A binder at this site on an Ig-like domain-containing protein has to grip a surface with few large hydrophobic groups. The strands are rich in serine, threonine and alanine, while the surrounding loops add acidic residues, prolines and a tryptophan. The problem is to bury enough of this surface without stripping water from polar groups that then find no partner. Every structure and outcome described here is computed, not measured.

Target sequence: MAKTAKQRKRSMAGFVGANGGTPLAPENSAAPEVTGTAQVGEELTASAGTWTGRPAPSLSYQWNRDGEPISGATANTYEPIEDDVGSPLTVTVTAANWSGTAAETSDPTANVAAAA

Starting nanobody (VHH): QVQLVESGGGLVQPGGSLRLSCAASGSTFHILQSGWYRQAPGKQRELVAHILTNGIAFYADSVKGRFTISRDNAKNTVYLQMNSLKPEDTAVYYCNEQRFKIISISSGRLEIYTSWGQGTQVTVSS

The predicted pose of the binder on its target:
């Protein structure tokens, strides 16, 4: 069923497009955050932060040791390993849609402590 | 400094296929995204597809279902598989990569570096 006339978009005759609005590249309005204990064997969790964009952007994650990407650490969680001891960790979130790509990095954790 | 080198272009008949490759060299920076653009004579360069390192990809409406972008992270190479080619796909195809470096850990500030390849000609004609 067609929506009301006020919802029509110029991209389609007689029907609105995908829920209106001008395509917008992603922009960050709140940074990603890391929670959990920065310690070998303890799981850290990344929040993605807040992102605007139309359509809503897809997100990806990269954990960093002292600012350098940790190979393969691309989930929204990360368990520190011995190589991390003494280093701060951050997570970079990349947001993307058709219109563009943007990235934002969390504040650092405390330096990773050795296993208890 | 990152260098991007495209290959795989050429002359093909309508309905045919080509696979473009874009090999990156010289970079230690993290990849933000990789993409393919095209430019036909007298027209503006337009985005064809782009992809994140986790495989999430985006396509122009005009190529959806016919083109597939992919990335081999181990080879640092991005591909564009082009099937069911049409004369309107005729253009110079450019690969593009954005990479980043964290320049301040305390603030999380990023520096973004954009690289373009030299382009490879795709011609779809009888």

Numbering is sequential along each chain and follows no antibody scheme. All replacements are in the binder, and each mutant is built from and compared with the incumbent, the best design so far.

I102->K, in CDR3, is predicted to weaken binding. The isoleucine rests against target N64 and G67, whereas the lysine lies against G67 and E68. The pose shifts, and binder F100 trades target T92 for P69. Bringing a positive charge to this acidic loop apparently does not repay the disturbed packing, so the starting design remains the incumbent.

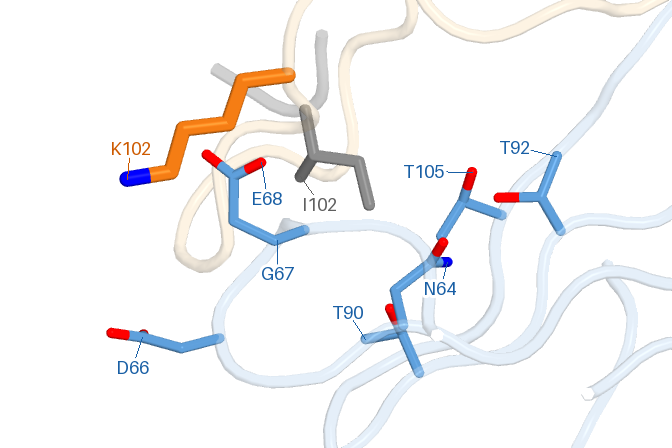
I102->K, with the old side chain in gray, the new one in orange, and target residues including N64, G67 and E68 in blue. The close-ups each come from a single predicted structure, whose polar contacts are dashed; the text counts only contacts that most of the models share.

Q98->M, also in CDR3, is predicted to stabilize the complex. Glutamine only grazes target T101, but methionine settles against it, plausibly because a flexible nonpolar chain suits the threonine methyl group. Target T101 also gains a hydrogen bond from binder Q33 and loses its contact with binder L32. This mutant becomes the incumbent.

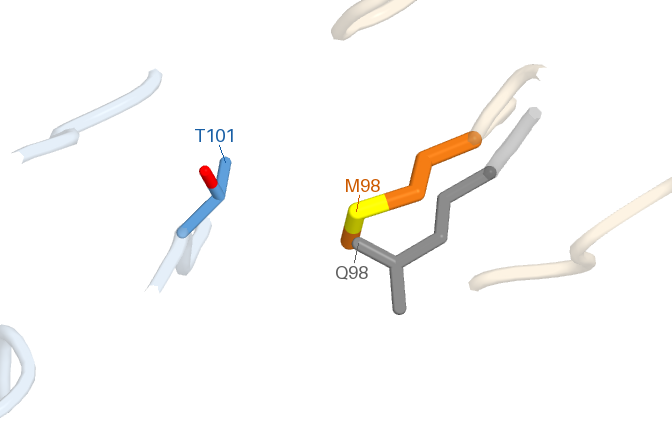
Q98->M beside target T101.

With L52->Y, I56->L and Y59->L in CDR2 and S106->A in CDR3, predicted binding is greatly reduced. In the incumbent, L52 covers target S60 and A96, I56 meets target S58, and the other two positions hardly reach the target. The mutant cannot be placed reliably, so crowding by the larger tyrosine is only one possible cause.

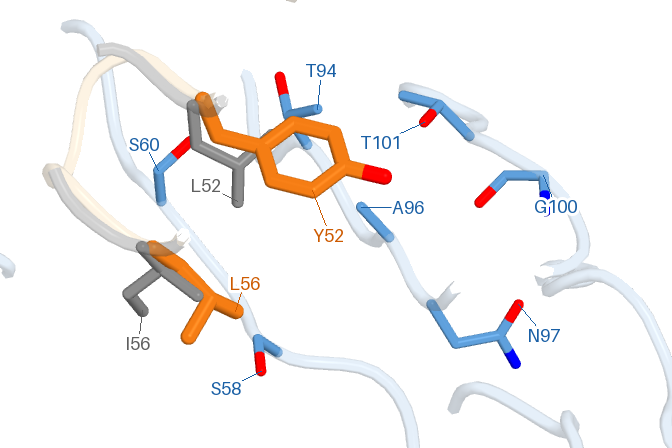
L52->Y and I56->L laid onto the incumbent's pose, near target S58, S60 and A96.

Combining L32->N in CDR1, Y59->F in CDR2, and I102->V and G108->D in CDR3 is predicted to destabilize the complex severely. L32 had lain against target T94 and A103, and I102 against target N64, G67 and T105, while binder Y59 and G108 were peripheral. No dependable pose emerges. Lost nonpolar surface or the loss of a flexible glycine could be responsible, but the effects cannot be separated.

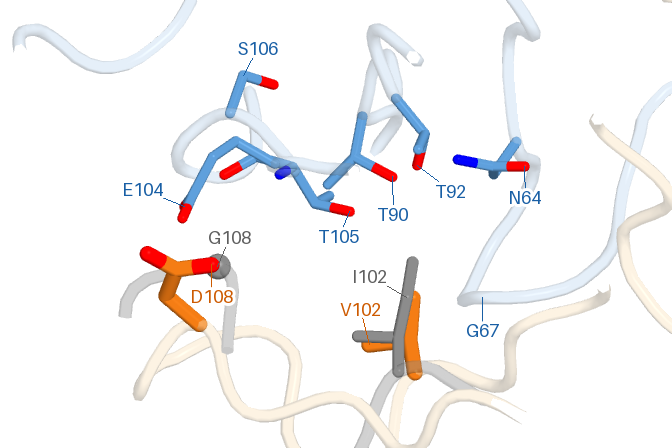
I102->V and G108->D with target N64, G67, T105 and S106.

Q33->E in CDR1, paired with T114->R in CDR3, gives higher predicted affinity. Glutamate keeps both the hydrogen bond and the packing that glutamine had with target T101, and binder H50 gains contact with target W98. A carboxylate may accept that bond more strongly. Position 114 has no lasting target contact before or after, though an indirect contribution remains possible. Both replacements are carried forward.

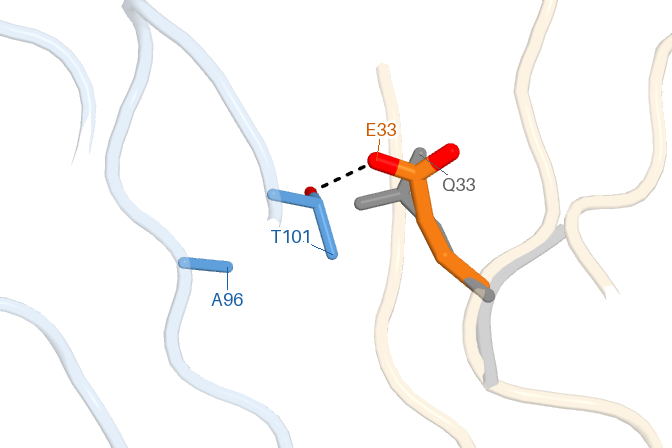
Q33->E with target A96 and T101.

L32->F in CDR1 and L52->T in CDR2 together are predicted to weaken binding sharply. The incumbent sets L32 against target A103 and L52 against target S58 and A96, while the mutant has no trustworthy pose. One replacement adds bulk and the other shortens a nonpolar side chain and adds a hydroxyl, so either might spoil the fit against the strands.

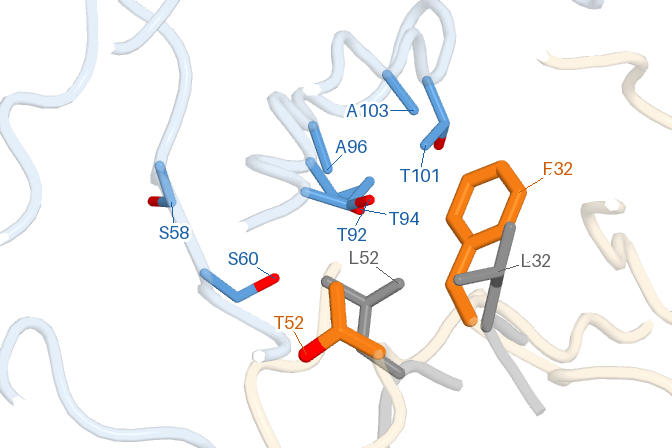
L32->F and L52->T with target S58, S60, A96 and A103.

After F29->I in CDR1 and F100->Y in CDR3, predicted binding is essentially unchanged. Isoleucine preserves the contacts with target P69 and S71, suggesting that they need no aromatic ring. Tyrosine keeps target P69 and T92, and adds packing and a hydrogen bond with N64. That bond may only repay the cost of taking the polar groups out of water. The incumbent stays.

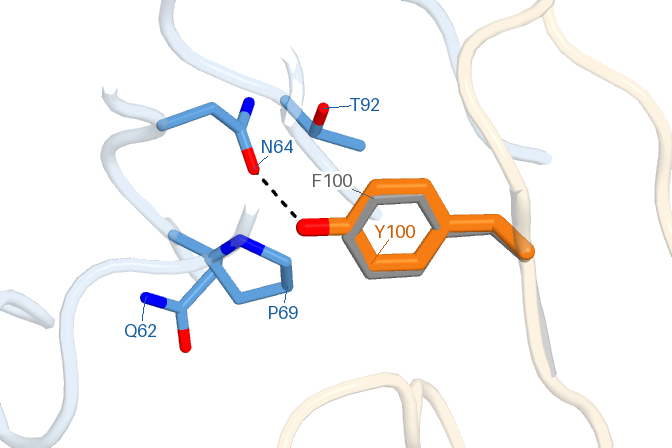
F100->Y among target Q62, N64, P69 and T92.

The single CDR3 replacement L110->F gives much lower predicted affinity. Leucine spans target A103, E104 and T105, but phenylalanine retains only T105. Despite some new contacts elsewhere, binder F29 leaves target P69 and S71, and binder H50 leaves target W98. The rigid ring seems to fit this strand poorly, with effects that spread across the interface.

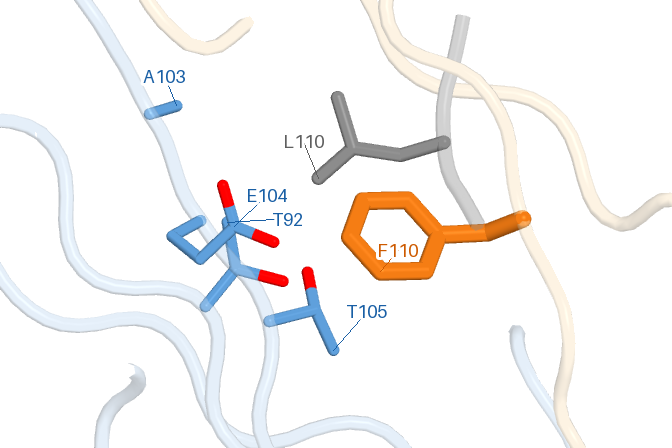
L110->F with target T92, A103, E104 and T105.

Pairing F100->Y with I105->V in CDR3 leaves predicted affinity about level. The tyrosine again forms a hydrogen bond to target N64, this time giving up P69 and T92. Valine keeps target D66 but exchanges G67 and P108 for P88. For a second time the added bond comes with no net gain, and neither replacement is kept.

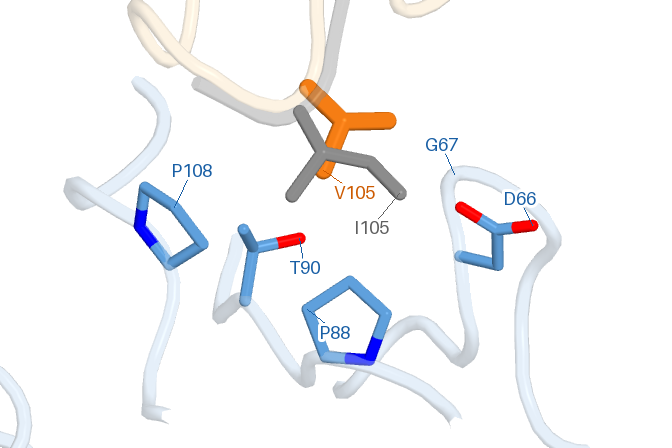
I105->V near target D66, G67, P88 and P108.

F29->Y in CDR1 with L110->I in CDR3 makes no appreciable difference to predicted binding. The tyrosine lets go of target P69 and S71, while isoleucine holds target A103 and E104 but not T105. Position 110 appears to accept another aliphatic side chain more readily than a ring, and losing the contacts at position 29 need not be costly. The incumbent is retained.

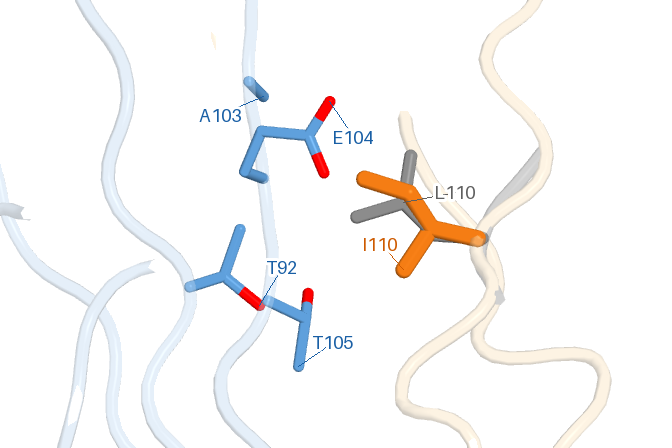
L110->I alongside target A103, E104 and T105.

A mutant carrying L52->P and T53->E in CDR2, with I105->F and R114->K in CDR3, is predicted to destabilize the complex greatly. L52 had contacted target S58 and A96, and I105 target D66, G67 and P108, with little or no contact from the other two. There is no reliable pose to inspect. Proline might distort the CDR2 backbone, or phenylalanine might be too bulky between the target loops.

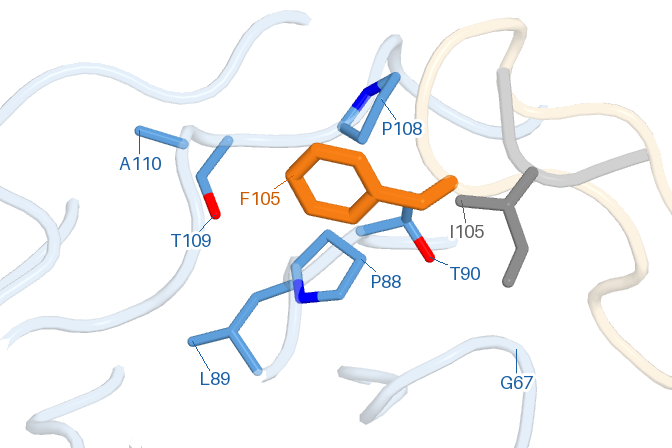
I105->F laid onto the incumbent's pose, near target G67, P88, T90 and P108.

F29->L in CDR1, T53->I and F58->Q in CDR2, and S106->N in CDR3 are jointly predicted to strengthen binding. L29 keeps target P69 and S71, and I53 reaches target T74, where threonine had only brushed S60. Q58 stays against target N97 and W98 but gives up A96, and N106 remains marginal. Binder F100 gains target N64 and binder M98 gains target A102, while binder H50 loses its hydrogen bond to the target N97 backbone and its contact with W98. The new nonpolar contact at position 53 is a plausible contributor, though nothing isolates it. All four replacements pass into the incumbent.

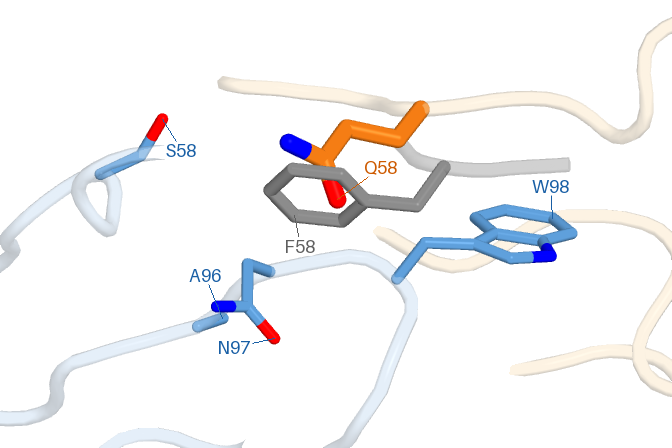
F58->Q with target S58, A96, N97 and W98.

Predicted affinity is far lower with L52->Q in CDR2 and F100->W, I105->Y and I112->L in CDR3. The incumbent uses L52 against target S58, S60 and A96, F100 against target Q62, N64 and P69, and I105 against target D66, G67 and P108, while I112 scarcely participates. The mutant finds no convincing pose, perhaps because one packing residue turns polar while two others grow.

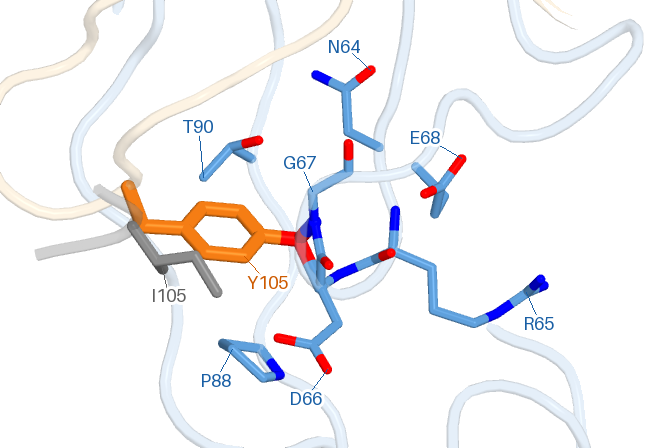
I105->Y near target D66, G67, E68 and P88.

L29->S and E33->A in CDR1, with the reversions Q58->F and N106->S, are predicted to weaken binding greatly. S29 no longer holds target P69 and S71, and A33 cannot make the side-chain hydrogen bond to target T101. Binder F58 lies on target S58, A96 and N97 and off W98, and binder S106 makes no stable contact. Since position 29 disengaged earlier without an evident penalty, the lost bond is a likelier cause, although an unproven one.

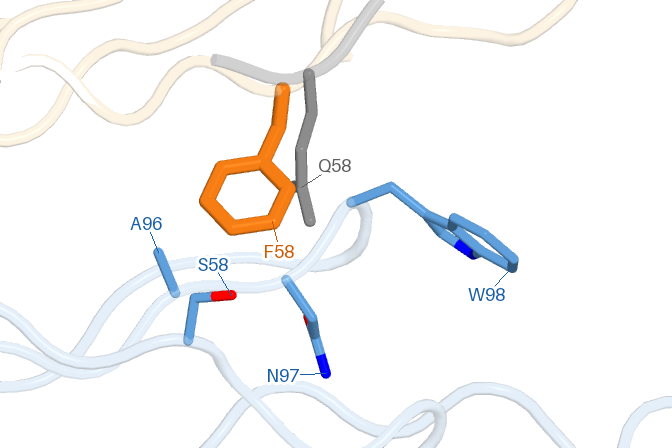
Q58->F with target S58, A96, N97 and W98.

When Y59->M in CDR2 joins M98->Y, I105->L and L110->Y in CDR3, predicted binding is sharply reduced. Y110 forms hydrogen bonds to target E104 and the A103 backbone, but loses T105. Y98 keeps only target T101, L105 keeps only target D66, and M59 remains peripheral. The pose moves, separating binder L29 from target P69 and S71 and breaking the hydrogen bond between binder H30 and target E68. The new bonds apparently cannot offset a poorer overall fit.

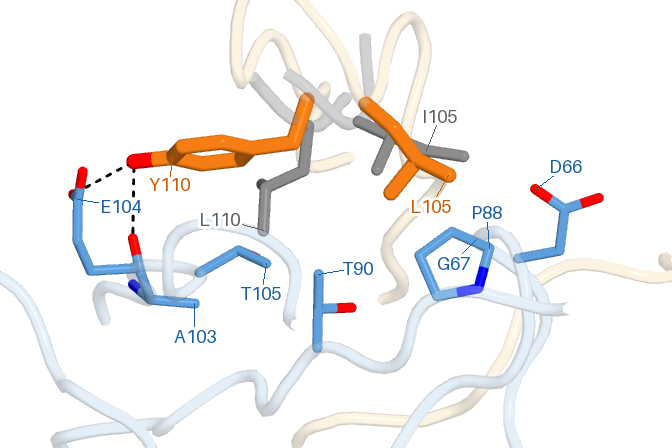
I105->L and L110->Y with target D66, G67, A103, E104 and T105.

L52->V, N54->E and Y59->R in CDR2, plus I112->R in CDR3, are predicted to destabilize the complex markedly. Valine falls short of the target surface that leucine covered. E54 turns to target T74, giving up the asparagine's hydrogen bond to the target L59 backbone, possibly because a carboxylate cannot act as a donor. R59 stays at the margin and R112 bonds to the target T101 backbone, but binder L29 again loses its contacts and H30 its hydrogen bond.

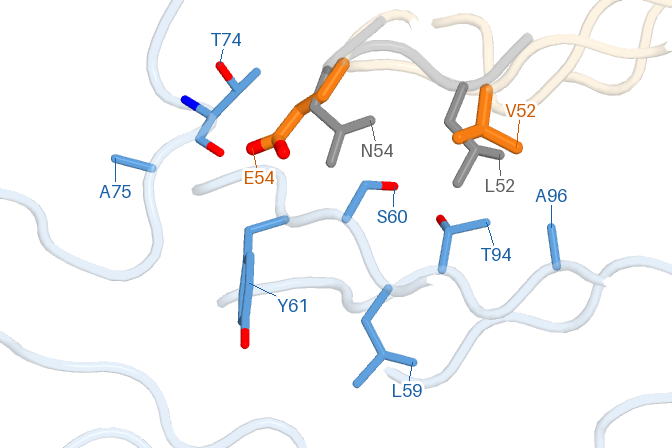
L52->V and N54->E with target L59, S60, T74 and A96.

L52->I in CDR2 with F100->M, I102->A and I105->V in CDR3 gives much lower predicted affinity. I52 retains only target S60, A102 retains only target G67, and V105 just skims target D66. M100 keeps target Q62 and P69 but swaps N64 for T92. The pose shifts, and although binder H50 and Q58 gain hydrogen bonds, the same CDR1 interactions are lost. Thinner packing at several positions is a reasonable explanation, and the incumbent stands.

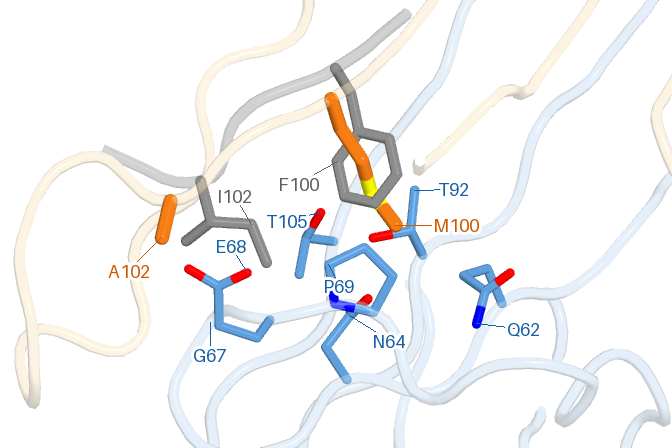
F100->M and I102->A with target Q62, N64, G67, P69 and T92.

The best design overall carries F29->L, Q33->E, T53->I, F58->Q, Q98->M, S106->N and T114->R. Its predicted binding is greatly improved over the start, and its interface is modelled with confidence.

Its sequence is: QVQLVESGGGLVQPGGSLRLSCAASGSTLHILESGWYRQAPGKQRELVAHILINGIAQYADSVKGRFTISRDNAKNTVYLQMNSLKPEDTAVYYCNEMRFKIISINSGRLEIYRSWGQGTQVTVSS

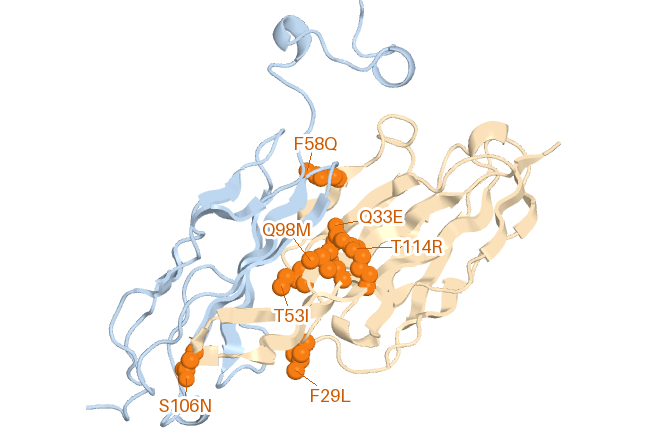
The whole final complex, with the target in pale blue, the binder in pale orange, and side chains that differ from the start as orange spheres.

The predictions favor a binder that covers this target's small side chains with medium-sized nonpolar ones, supported by a few hydrogen bonds. At target T101, they favor methionine at binder position 98 and a hydrogen-bonding partner such as glutamate at 33. In CDR2, L52 covers target S58, S60 and A96, flanked by I53 on target T74, I56 on target S58, and N54 bonded to the target L59 backbone. Every mutant that replaces L52 has far lower predicted affinity, although each also carries other replacements. Binder L47, Q58 and A60 meet target W98, so position 58 need not be aromatic.

Along the target loop from D66 to S71, the favored arrangement has binder L29, H30 bonded to target E68, phenylalanine or tyrosine at 100, and isoleucines at 102 and 105. Leucine or isoleucine suits binder position 110, beside target E104. The predictions argue against lysine at 102, an aromatic ring at 110, and shrinking or enlarging several packing residues at once. They also give no reason to trade existing packing for extra hydrogen bonds.